Designing a nanobody against integration host factor subunit alpha

Integration host factor subunit alpha, part of a bacterial DNA-bending protein, poses a problem of mixed chemistry. The site combines leucines, phenylalanines and methionine with charged side chains and the backbone of nearby strands, and a binder must accommodate them all. Every structure and every verdict on binding here comes from computation, not measurement.

Target sequence: MALTKAEMSEYLFDKLGLSKRDAKELVELFFEEIRRALENGEQVKLSGFGNFDLRDKNQRPGRNPKTGEDIPITARRVVTFRPGQKLKSRVENASPKDE

Starting nanobody: EVQLLESGGGLVQAGDSLRLSCAASGRIFSNSIMGWFRQAPGKEREFVAAIMGLSGRTYYADSVKGRFTISRDNAKNTVYLQMNSLKPEDTAIYYCAAIIFHFTADGEVSGISVYWGQGTQVTVSS

Numbering runs sequentially along each chain, without an antibody scheme. Changes are always in the binder, and each design is built on and compared with the working design, the best so far.

1. Q: If the binder carried F29K and F101N, would its predicted binding get stronger? A: No, it would weaken greatly. Phe29 in CDR1 rests against the target's Ser47, and Phe101 in CDR3 against its Met8 and Phe30. With both rings replaced by polar groups, no reliable pose emerges. Lost nonpolar packing is the likely cause, though the changes cannot be separated.

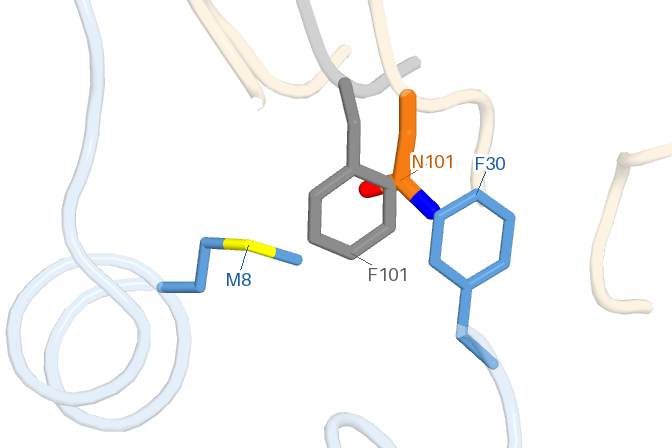
F101N beside Met8 and Phe30, with the old side chain gray, the new one orange and target residues blue. Each close-up shows one of several predicted models, with close polar atoms joined by dashes; only those that persist from model to model count as bonds in the text.

2. Q: Is predicted binding impaired by D106E with I112V, both in CDR3? A: Yes, impaired. The smaller Val112 keeps isoleucine's packing and backbone hydrogen bond with the target's Tyr11 but no longer reaches Met8, which may explain the loss. Position 106 gives up only a faint contact with target Phe81, while binder Met52 leaves target Phe30.

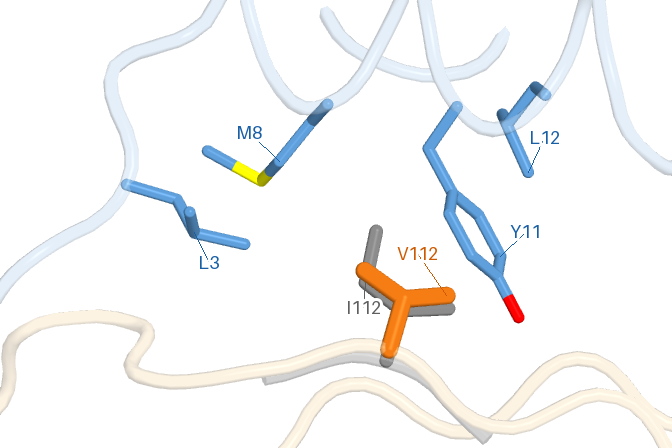
I112V near target Leu3, Met8, Tyr11 and Leu12.

3. Q: Should the S30G, I99D variant be considered a downgrade? A: Yes, a large predicted downgrade, with no dependable pose. Glycine removes the CDR1 hydroxyl that bonds to the backbone of target Lys45. Aspartate puts a charge where CDR3's Ile99 packs against target Leu16, probably a costly place to shed water. Either could be responsible.

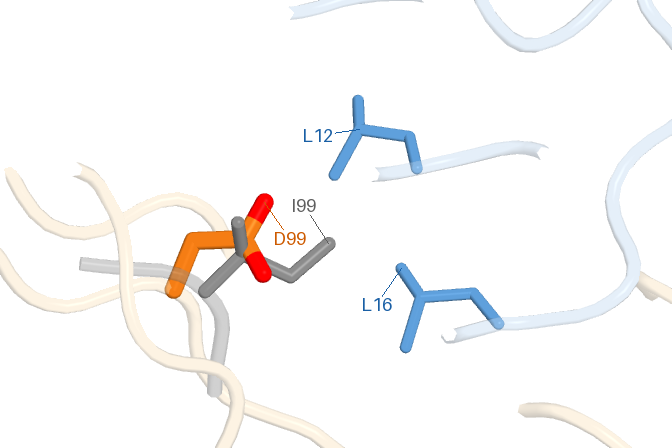
I99D near target Leu12 and Leu16, laid onto the earlier pose.

4. Q: Is the predicted effect of I99S with F101L enhancing, neutral or detrimental? A: Strongly detrimental, and the binder cannot be placed with confidence. Serine offers little to target Leu16, and leucine, though nonpolar, lacks the broad ring that meets target Met8 and Phe30. Together they probably leave this surface poorly covered.

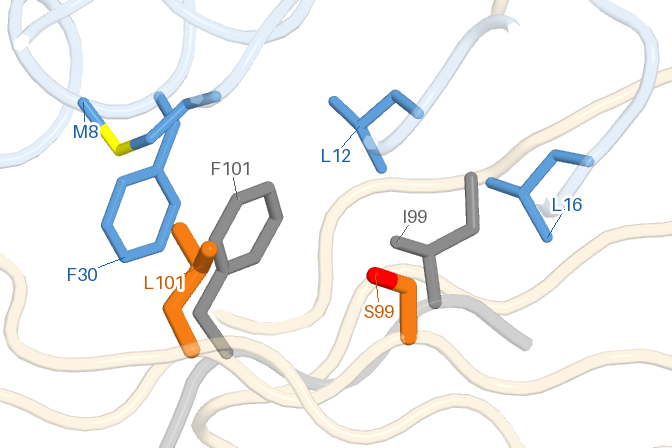
F101L and I99S with target Met8, Leu12, Leu16 and Phe30.

5. Q: Is the A50F, S110K variant better, worse or the same for binding? A: About the same, by prediction. In CDR2, Ala50 only grazes target Leu26, whereas phenylalanine packs against Leu18 and Leu26. Lys110 in CDR3 trades slight contact with target Met1 and Leu3 for packing on Phe49. As the pose shifts, binder Phe101 gains a backbone hydrogen bond to target Ser47, but Phe103 loses target Phe52. Gains and losses may cancel, and neither change is kept.

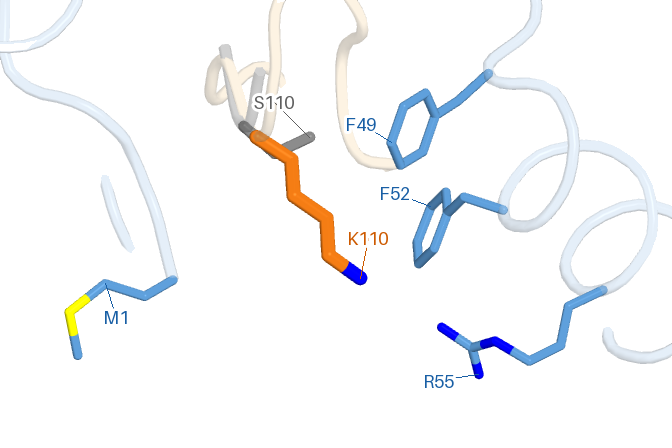
S110K with target Met1, Phe49, Phe52 and Arg55.

6. Q: How does the I33V, D106S variant bind compared with the working design? A: It is predicted to bind about as well. Val33 in CDR1 keeps target Phe30 but loses Leu26, and Ser106 has no lasting contact. The binder moves, losing its Ser30 bond to target Lys45 and its Phe103 contact with target Phe52. These losses cost surprisingly little, but the starting design stays.

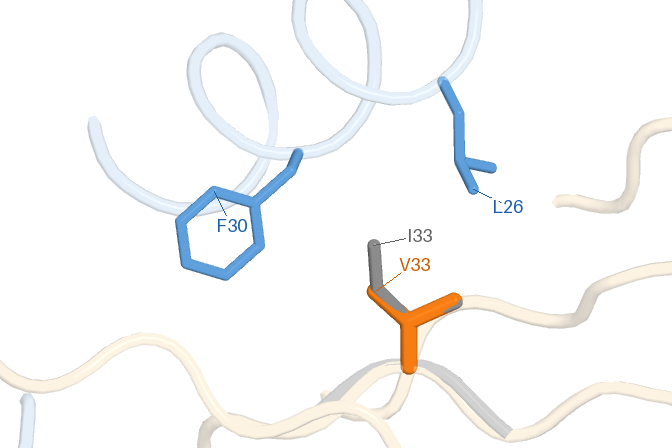
I33V beside target Leu26 and Phe30.

7. Q: Would I99L alone strengthen predicted binding? A: No, it would stay about the same. Leucine packs against target Leu16 as isoleucine does, suggesting that either branching pattern suits this spot. In the shifted pose, binder Asn31 bonds to the backbone of target Ser47, while Phe103 loses target Phe52. Isoleucine is retained.

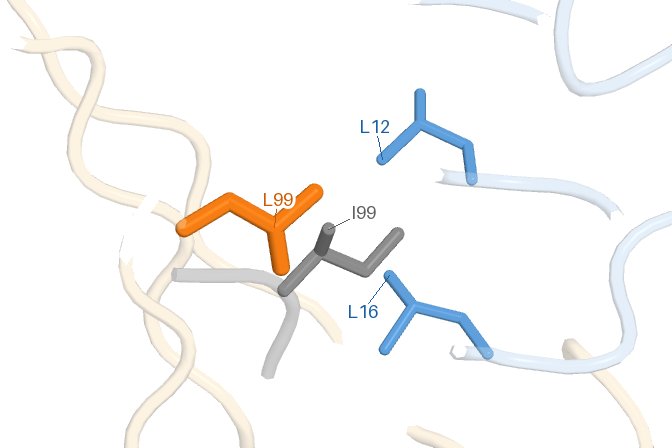
I99L beside target Leu12 and Leu16.

8. Q: Do V109S and S110D in CDR3 impair predicted binding? A: Yes, they do, and the pose becomes uncertain. Val109 packs against target Met8 and Phe31 and pairs its backbone with Leu3, while Ser110 hardly engages the target. Serine at 109 could still make the backbone bond, so lost nonpolar packing is a plausible cause, though the added charge may contribute.

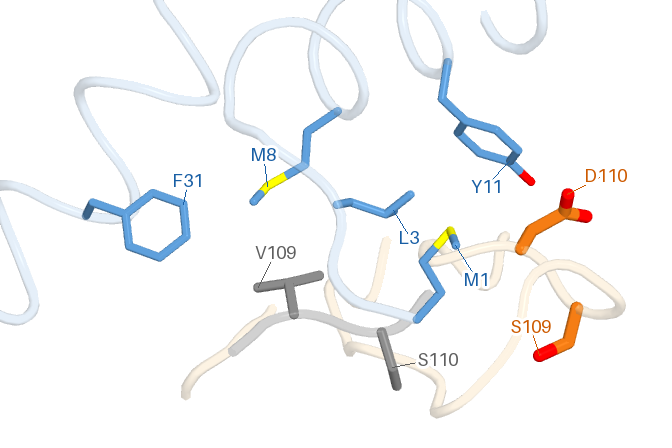
V109S and S110D near target Leu3, Met8 and Phe31, laid onto the earlier pose.

9. Q: Is I33V with G107S a step down? A: Yes, a predicted downgrade. Val33 loses target Leu26 and only brushes Phe30, which binder Asn31 now contacts. Gly107 in CDR3 lightly touches target Phe52 and Phe81; serine retains just Phe52. Since I33V is tolerated in design 6, serine may be hindering the loop's shape, but that is not tested alone.

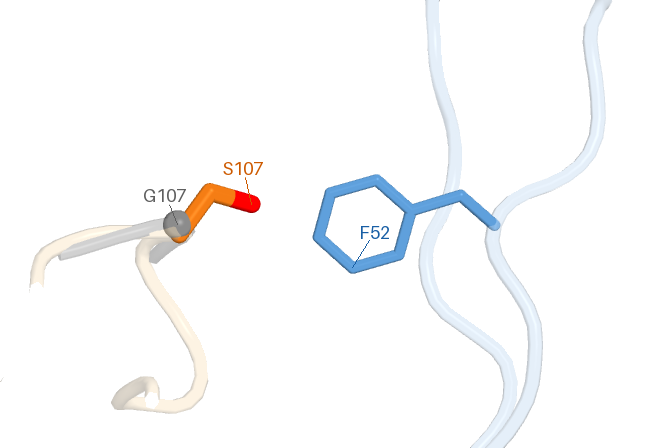
G107S near target Phe52.

10. Q: How should the effect of F103Y on predicted affinity be classified? A: Detrimental. Phe103 in CDR3 sits among the target's Phe30, Phe31, Leu46 and Phe52. Tyrosine loses Phe31 and Phe52 and picks up Phe49, suggesting that its hydroxyl fits this oily pocket poorly. The pose shifts: binder Leu54 and Ser55 gain backbone bonds to target Glu33, but Arg57 loses its salt bridge there and Met52 loses target Phe30.

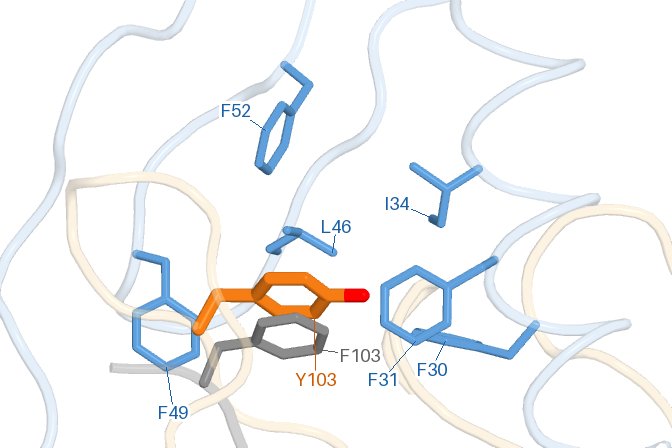
F103Y among target Phe30, Phe31, Leu46, Phe49 and Phe52.

11. Q: Is the I99M, I112L variant better, worse or the same? A: Worse, in the prediction. Met99 adds target Leu12 to its Leu16 contact, and binder Asn31 gains target Ser47. Leu112 packs against target Tyr11 and Leu12 but loses Met8 and the backbone bond to Tyr11. Losing Met8 echoes design 2, hinting that isoleucine's shape matters.

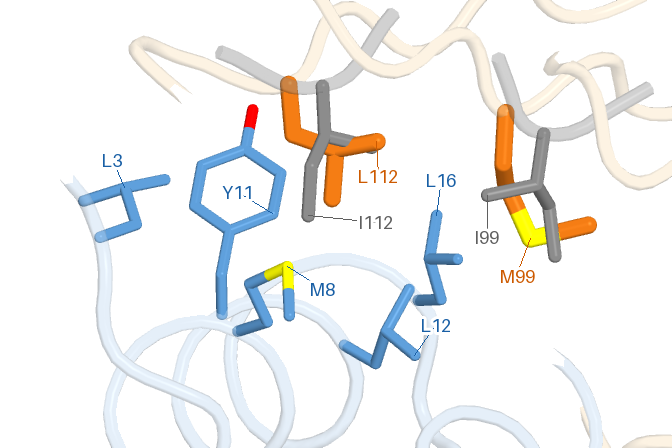
I112L and I99M with target Met8, Tyr11, Leu12 and Leu16.

12. Q: How does the A50Y, T104N variant compare with the working design? A: It is predicted to bind more tightly, and becomes the working design. Tyr50 packs against target Leu26, which alanine scarcely reaches. Position 104 in CDR3 stays peripheral, exchanging a light touch on target Phe81 for one on Ala2, and binder Met52 loses target Phe30. Filling space at 50 may help, but phenylalanine there brings no net gain in design 5, and neither change is isolated.

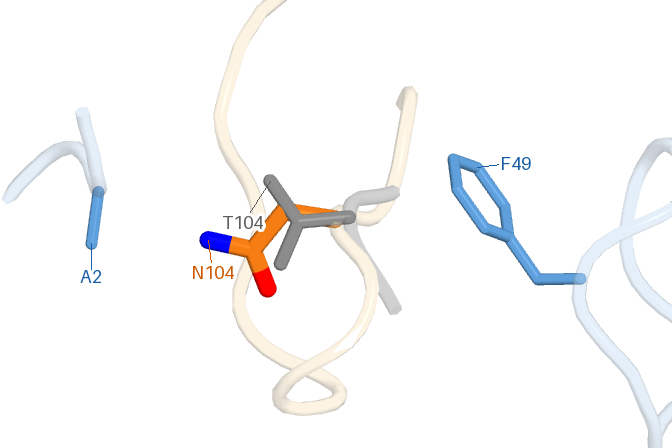
T104N near target Ala2 and Phe49.

13. Q: If the binder carried I112Y, would its predicted binding get stronger? A: No, it would weaken sharply, leaving no credible pose. Ile112 now fits against target Met8, Tyr11 and Leu12, with its backbone bonded to Tyr11. The tyrosine ring is probably too bulky for that space.

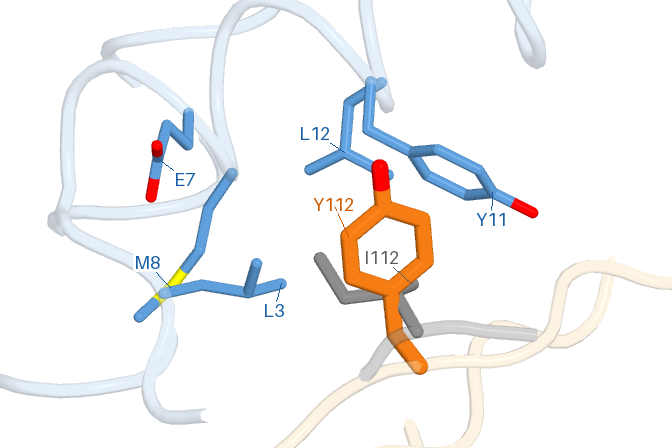
I112Y near target Met8, Tyr11 and Leu12, laid onto the earlier pose.

14. Q: Is predicted binding impaired by A105P? A: No, it is preserved. Ala105 in CDR3 skims target Phe49 and Phe81, and proline skims only Phe81. The loop apparently tolerates a more rigid backbone here, but without a gain the change is set aside.

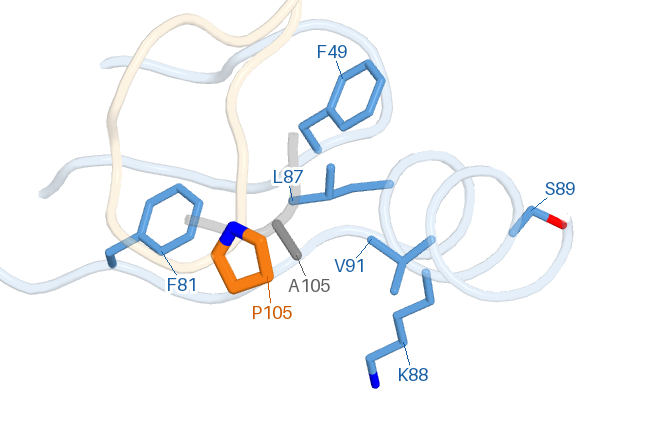
A105P near target Phe49, Phe81, Leu87 and Lys88.

15. Q: Should Y59M with A105P count as a downgrade? A: No, a predicted upgrade, and both changes are kept. Met59 in CDR2 retains tyrosine's packing on target Leu29 but drops its hydrogen bond to Glu33; Pro105 loses alanine's faint contacts. The binder resettles, its Phe47 gaining target Leu18, its Met52 regaining Phe30 and its Leu54 backbone bonding to Glu33. Contacts with target Leu46 and Ala37, from binder Asn31 and Leu54, disappear along with the Arg57 salt bridge. Since A105P alone is neutral, Y59M seems to matter, perhaps by allowing this repositioning.

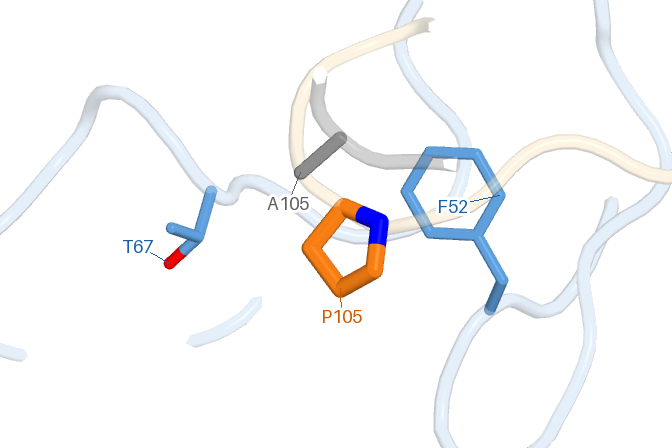
A105P with target Phe52 and Thr67.

16. Q: Is F101R predicted to be enhancing, neutral or detrimental? A: Severely detrimental, with no trustworthy pose. Phe101 now packs against target Met8, Leu26 and Phe30. Arginine would bring a charge into this nonpolar cluster with no obvious partner, which likely explains the loss.

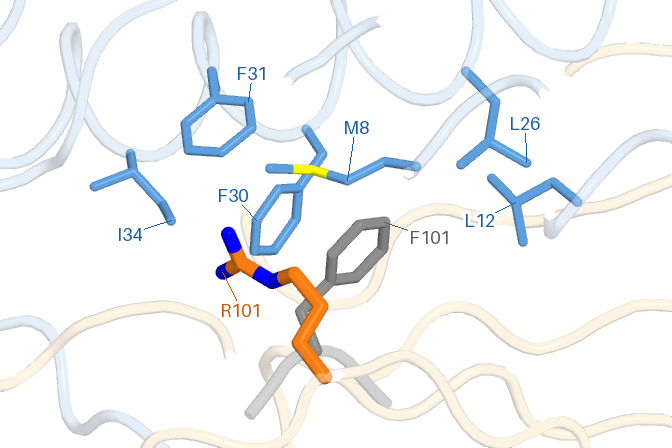
F101R near target Met8, Leu26 and Phe30, laid onto the earlier pose.

17. Q: Is the F103Y, G107S variant better, worse or the same? A: Far worse by prediction, and its placement is unresolved. Phe103 packs against target Phe30 and Leu46 and pairs its backbone with Ser47, while Gly107 just brushes target Lys88. The hydroxyl at 103 is already unfavorable in design 10, and losing glycine's flexibility may compound it.

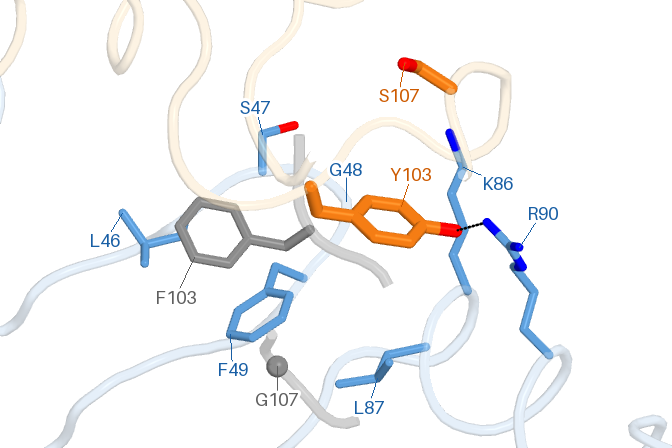
F103Y and G107S with target Leu46, Ser47, Phe49 and Leu87.

18. Q: How does the F101E, G107S variant bind relative to the working design? A: It is predicted to bind far more weakly, with no convincing pose. Glutamate replaces the ring that meets target Met8, Leu26 and Phe30, and serine again replaces the glycine near Lys88. Serine may contribute, but alongside F101R this suggests that neither charge suits position 101.

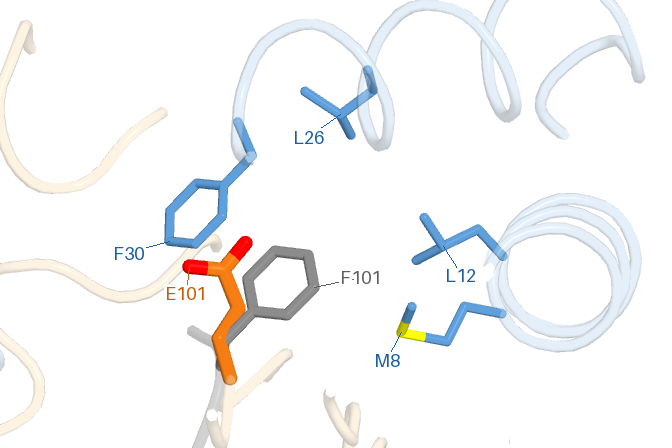
F101E with target Met8, Leu12, Leu26 and Phe30.

19. Q: Would I33P strengthen predicted binding? A: Yes, it would, and the change is kept. Proline holds both target Leu26 and Phe30, unlike valine earlier. Binder Phe29 gains target Leu46 and Val78, and Met52 gains Leu26, although Ile112 loses Leu12. Proline may set CDR1 in a shape that helps its neighbors pack.

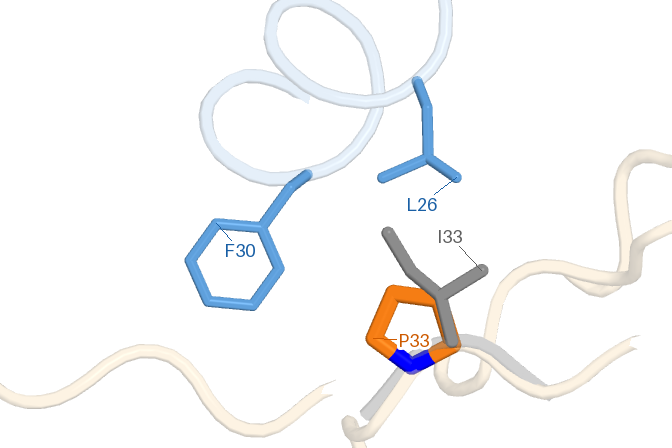
I33P beside target Leu26 and Phe30.

The best design overall carries I33P, A50Y, Y59M, T104N and A105P. It is predicted to bind far better than the start, with a confidently modelled interface.

Final sequence: EVQLLESGGGLVQAGDSLRLSCAASGRIFSNSPMGWFRQAPGKEREFVAYIMGLSGRTMYADSVKGRFTISRDNAKNTVYLQMNSLKPEDTAIYYCAAIIFHFNPDGEVSGISVYWGQGTQVTVSS

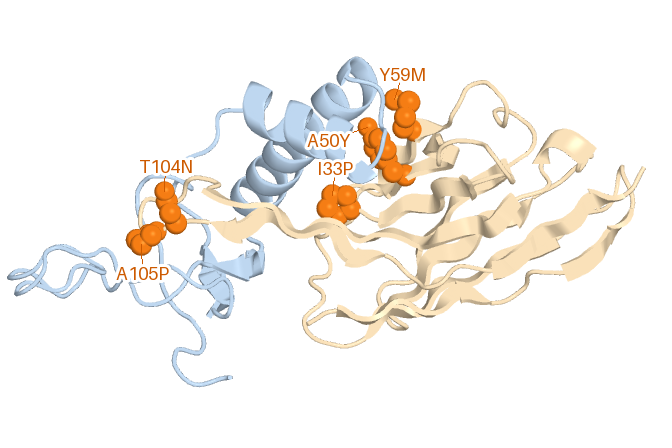
The final complex, with the target pale blue, the binder pale orange and the changed side chains as orange spheres.

For this target, the predictions favor closely fitted nonpolar side chains, led by CDR3. They favor phenylalanine at binder positions 101 and 103 around target Phe30, isoleucine at 112 against Met8 and Tyr11, valine at 109 near Phe31, and isoleucine or leucine at 99 against Leu16. Proline at 33 and, with less certain individual credit, tyrosine at 50 cover target Leu26, while methionine suits 59. Hydrogen bonds to target Leu3, Tyr11, Glu33 and Ser47 accompany this packing, and the salt bridge to Glu33 appears dispensable.

The predictions discourage charge at 101, a hydroxyl on the ring at 103 and a bulky ring at 112. On the weaker evidence of paired changes, they also discourage polar residues at 99 and 109, valine or leucine at 112, and serine in place of Gly107.